Q: The target is a DUF3887 domain-containing protein from Myroides.

Target sequence: MRKIFTILLMALAFVACKDTKQSKSLGDQRAGESVIGYYYSFVMSQQFDSIANYVDDDSFTDQQVADLLKVIKERKDSLGTVQSFKMTDWKLTEQNKKEKTKDFYFDYEVTYANKTTKERVFLERDGKELKISKIEFDVQ

Starting binder: EEVYERREGDLRLQAFLAPPGSPPDRLQVAQFAYREDGTSVPWLPPFTIPKSLSDEERVALLQRGFDELVRRVRQ

A: All structures and outcomes here are a model's predictions, with no experimental check.

Q: What does S to A at binder position 40 do?

A: Computed binding goes up, and this becomes the template for further edits. In strand 4, serine hydrogen-bonds to the backbone of target F85. Alanine gives up that side-chain bond but keeps the backbone pairing and packing with F85. The pose shifts: binder P42 meets target M44 and F85, and binder L44 meets target S41, while binder W43 leaves target M44. The new packing may outweigh the lost bond.

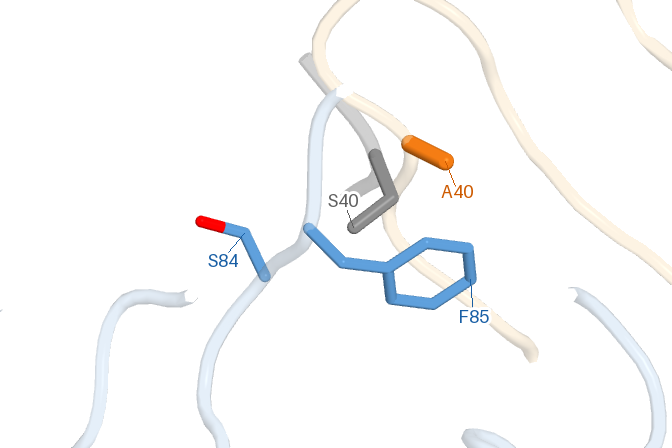
S to A at position 40 beside target S84 and F85, with the old side chain gray, the new one orange and target residues blue. Each close-up shows one of several predicted models, with close polar atoms joined by dashes; the discussion ignores those that don't recur across predictions.

Q: What about E to L at position 1, F to Y at 16 and Q to L at 28?

A: The modelled interaction gets stronger, so all three stay. At the binder's tip, L1 replaces a hydrogen bond to target S34 with packing. Y16 in strand 2 still touches target S34 and Y38, and L28 in strand 3 still touches target Y38 and F42. Leucine plausibly suits those aromatic rings better than glutamine, but no single edit can be credited.

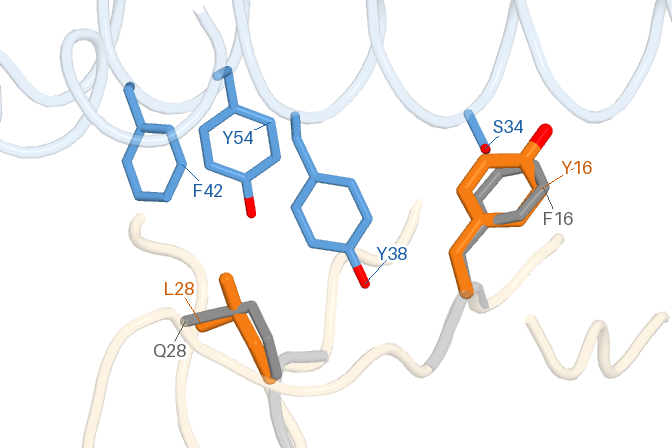
F to Y at position 16 and Q to L at 28 near target S34, Y38, F42 and Y54, with the old binder laid onto the new pose.

Q: And E to D at position 5, V to I at 29 and F to Y at 32?

A: This is expected to be a weaker binder, and the template stands. In strand 1, the shorter D5 loses the salt bridge to target R30. In strand 3, position 29 still only grazes target Y38, while Y32 keeps its packing and adds hydrogen bonds to target G37, Y38 and S41. The lost bridge or the cost of burying a hydroxyl could be responsible.

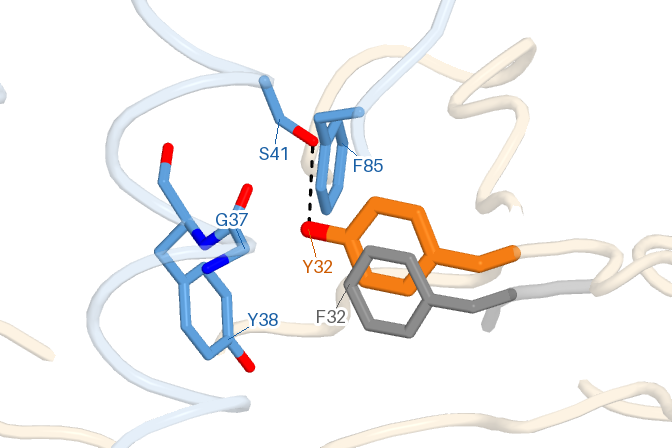
F to Y at position 32 among target G37, Y38, S41 and F85.

Q: How do E to R at position 5, P to G at 42 and P to F at 46 fare?

A: Computed binding drops sharply, and they are discarded. The binder cannot be placed reliably, so its new contacts are unknown. Arginine might repel target R30, and both loop prolines had packing roles: P42 against target M44 and F85, P46 against target S41 and F42.

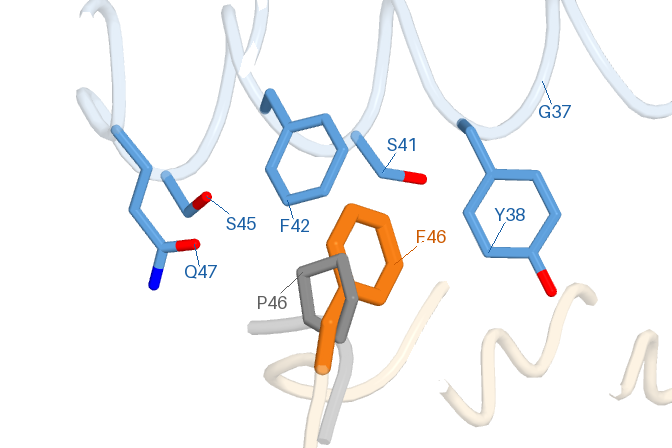
P to F at position 46, laid onto the earlier pose near target S41, F42 and S45.

Q: What comes of E to Q at position 5, Q to R at 14 and A to F at 40?

A: By the model, this is far less likely to bind than the template, and its pose is uncertain. Q5 lacks the charge that paired with target R30, and phenylalanine may crowd the backbone pairing with target F85. Position 14, in strand 2, had no lasting contact to lose.

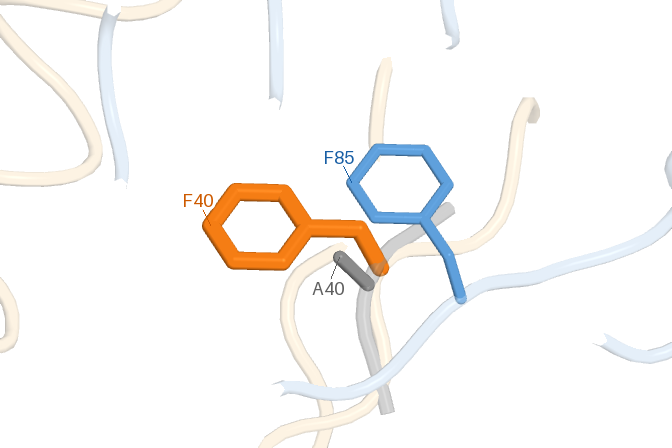
A to F at position 40 beside target F85.

Q: Suppose the round is L to I at position 28, F to M at 32 and P to G at 42?

A: These are predicted to destabilize the complex greatly, and none is kept. Binder I28 retains target Y38 but loses F42, binder M32 retains target F85 but loses G37, and glycine gives up the proline's packing. A new salt bridge from binder D37 to target K86 apparently cannot offset the thinner packing.

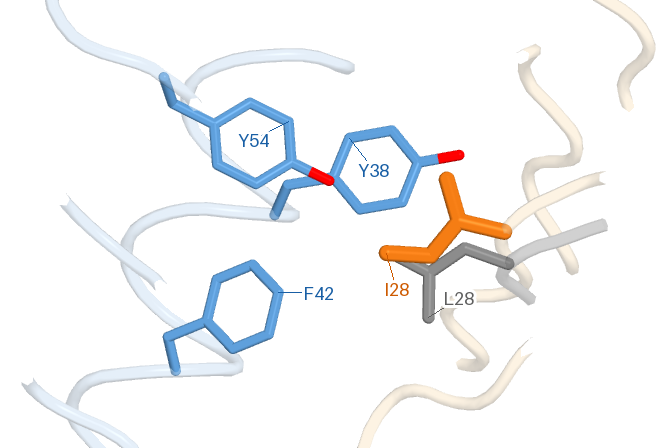
L to I at position 28 near target Y38, F42 and Y54.

Q: What about Y to I at position 16, A to Y at 40 and V to D at 41?

A: The modelled interaction gets much weaker than the template's, with no dependable pose. Isoleucine removes a ring that lay against target S34 and Y38. Strand 4 gains bulk beside target F85 and a charge near target S84, and either might disturb its pairing.

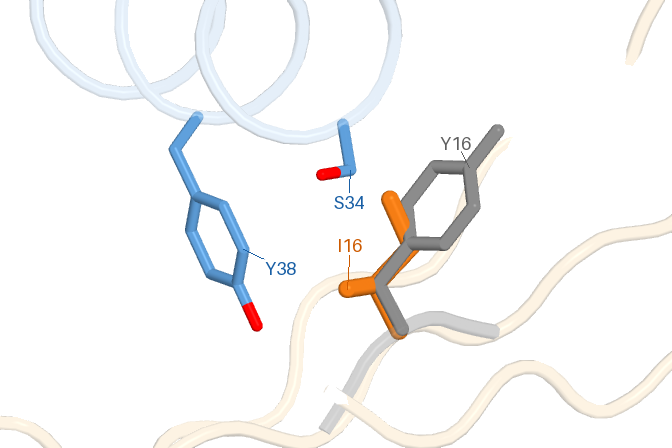
Y to I at position 16, laid onto the earlier pose beside target S34 and Y38.

Q: And Y to F at position 16, L to Q at 28 and A to L at 40?

A: Computed binding falls far below the template's, and the placement is unresolved. Two edits restore starting residues that allowed a defined pose earlier, so suspicion falls on leucine crowding target F85, though this round does not isolate it.

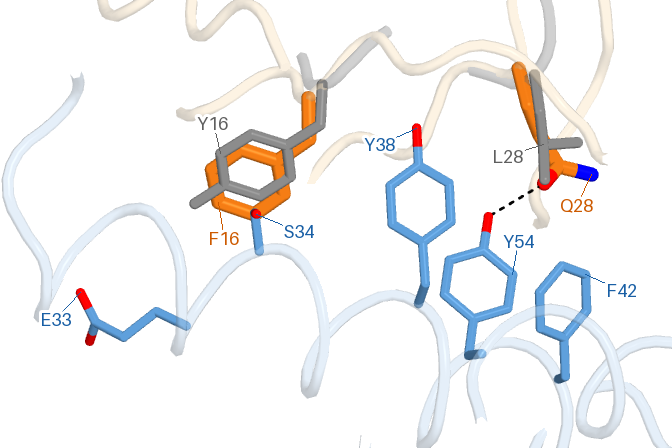
L to Q at position 28 and Y to F at 16 near target S34, Y38 and F42.

Q: What does S to N at position 22 do alone?

A: It makes binding less likely, by the model, and is dropped. Neither side chain at this loop position holds a contact with the target. Binder L28 gains packing with target Y54, but the contacts do not explain the decline.

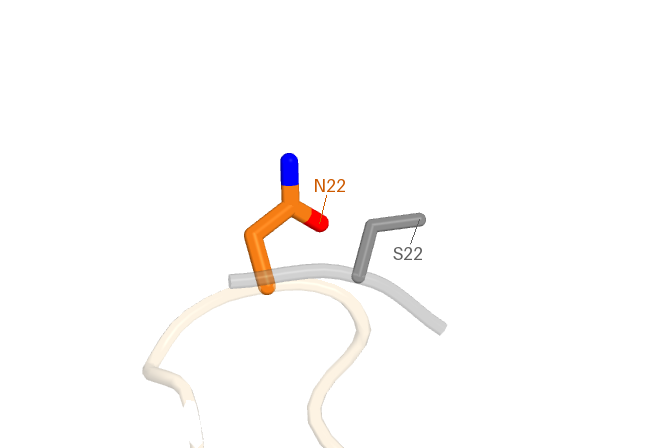
S to N at position 22, with no target residue close enough to draw.

Q: And A to D at position 18?

A: The edit is predicted to destabilize the complex, so alanine stays. In strand 2, A18 rests against target Y38 and hydrogen-bonds to it through the backbone, whereas aspartate hardly reaches it. The binder's following loop gains contacts with target Y38 and Y54, yet a charge seems poorly suited beside this aromatic patch.

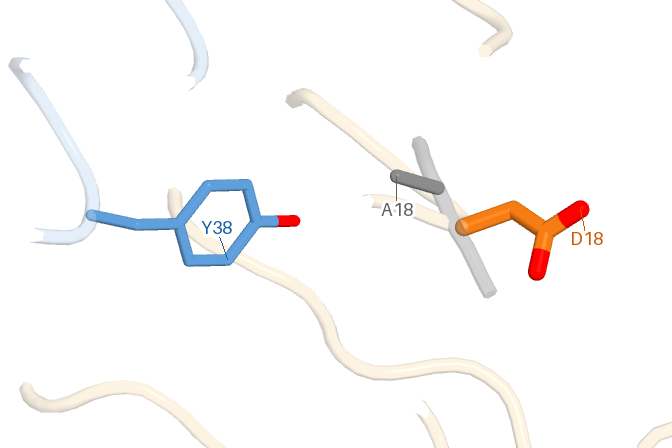
A to D at position 18 beside target Y38.

Q: How about F to H at position 32?

A: Computed binding goes down, and the template keeps phenylalanine. Histidine still lies against target G37 and F85, adding hydrogen bonds to target S41 and the G37 backbone. As with tyrosine, extra bonds accompany a poorer result, suggesting that this site prefers a nonpolar ring.

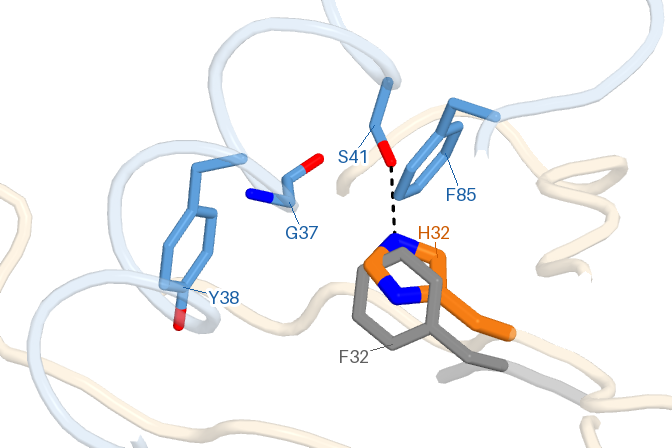
F to H at position 32 among target G37, Y38, S41 and F85.

Q: What follows from V to I at position 3, W to A at 43 and Q to N at 63?

A: Together they are predicted to stabilize the complex, and they enter the template. None of the old residues had a steady contact. In a shifted pose, I3 in strand 1 packs and pairs backbones with target S23, N63 in the helix hydrogen-bonds to target T20, and loop residue A43 brushes target S41 and M44. Binder E2 also reaches target Q22, and binder Y4 meets target T20 and Q22. This added patch may explain the gain.

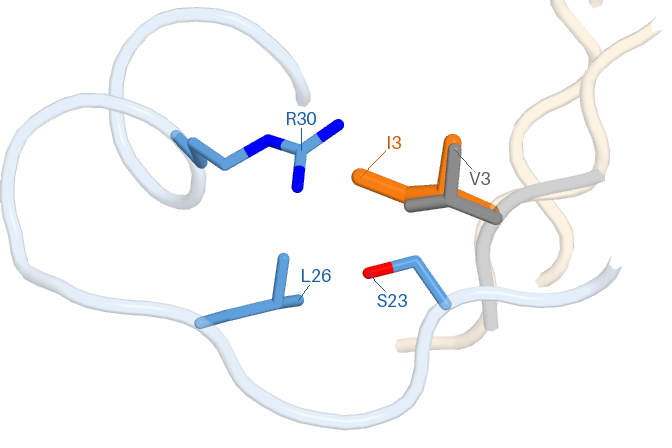
V to I at position 3 near target S23, L26 and R30, with the old binder laid onto the new pose.

Q: What about R to Q at position 7, Y to F at 34 and D to E at 55?

A: A stronger binder is expected, and all three carry forward. These positions, in strand 1, strand 3 and the helix, make no consistent target contact before or after. Binder P42 regains packing with target M44 and F85, so the effect may be indirect.

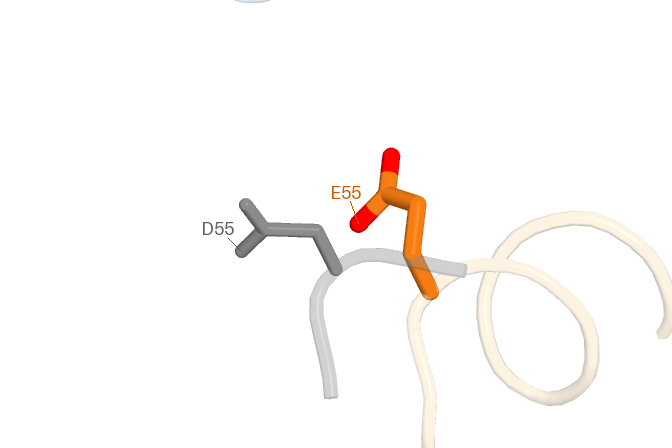
D to E at position 55, with no target residue near enough to show.

Q: And L to H at position 28, A to L at 40 and A to H at 43?

A: The modelled interaction weakens greatly, leaving the template unchanged. No trustworthy pose emerges. H28 brings polarity to where leucine met target Y38 and F42, L40 again adds bulk by target F85, and H43 enlarges a residue that only skimmed target M44. Any could contribute.

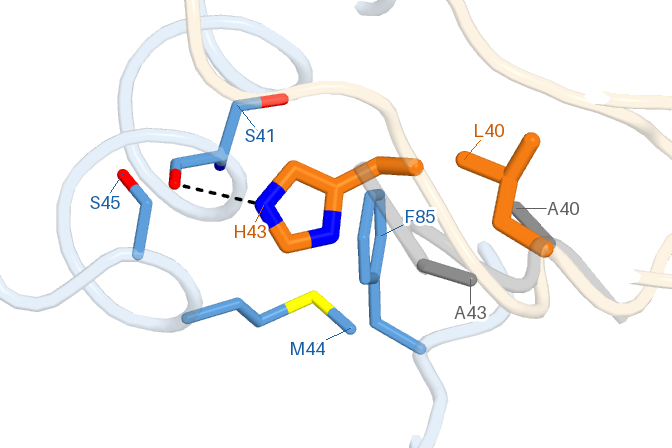
A to L at position 40 and A to H at 43 near target S41, M44, S45 and F85.

Q: What does A to L at position 30 do?

A: Computed binding goes down steeply, so alanine remains. In strand 3, A30 sits against target Y38. Leucine touches target G37 as well, but binder Y4 loses target T20. The larger side chain probably fits badly here and nudges the binder out of place.

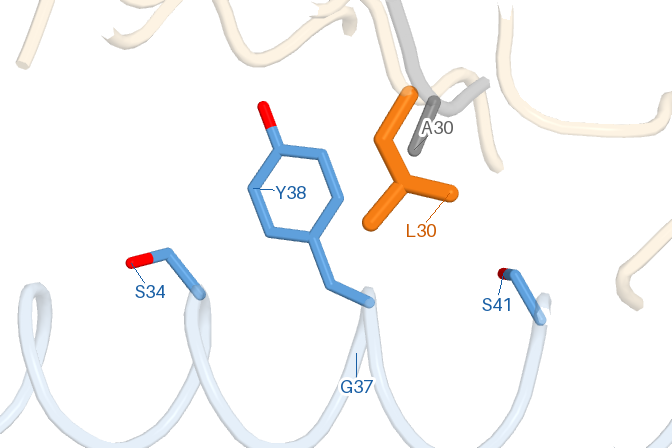
A to L at position 30 facing target S34, G37, Y38 and S41.

Q: How do E to Q at position 2, Y to K at 16 and T to N at 39 fare?

A: The model finds this variant much less likely to bind, and it is set aside. Its pose is unreliable. In the template, binder E2 lies against target K24, Y16 against target S34 and Y38, and T39 only grazes the target's strand. Trading the ring for a charge may hurt, as may removing an acid beside the target's lysine.

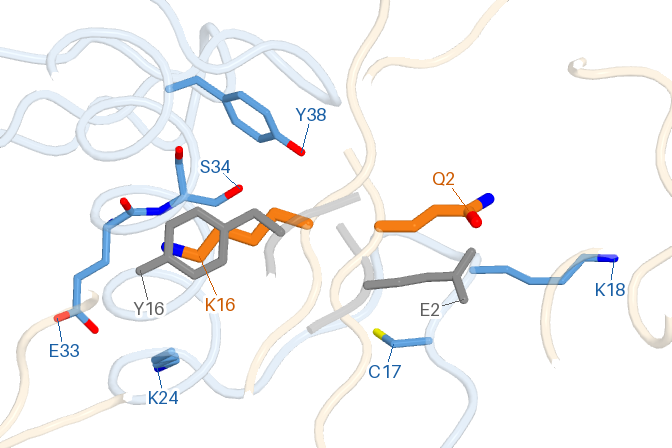
Y to K at position 16 and E to Q at 2 near target K24, S34 and Y38.

Q: Which design comes out best?

A: The template from round 13, which is expected to be a far stronger binder than the start and has a confidently predicted interface.

Final binder: LEIYERQEGDLRLQAYLAPPGSPPDRLLVAQFAFREDGTAVPALPPFTIPKSLSEEERVALLNRGFDELVRRVRQ

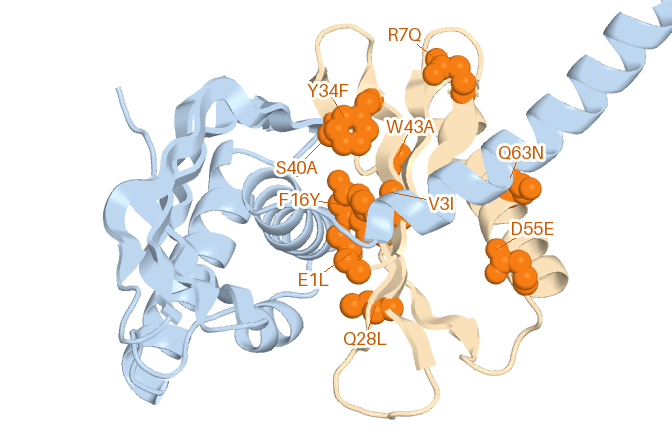
The final complex, with the target pale blue, the binder pale orange and side chains that differ from the start as orange spheres.

Q: What does this target want from a binder?

A: The predictions favor a largely nonpolar sheet over target Y38 and F42, with a ring at binder position 16, leucine at 28 and small alanines at 18 and 30. They favor phenylalanine at 32 against target G37 and F85, and alanine at 40, pairing backbones with target F85. Binder prolines 42 and 46 cover target M44, F85, S41 and F42, while the binder's first residues extend the interface to target T20, K24 and S34.

Single edits argue against bulk at binder position 30, an acid at 18 and a polar ring at 32. Combined edits suggest, less certainly, avoiding large residues at 40 and keeping binder E5 and those two prolines.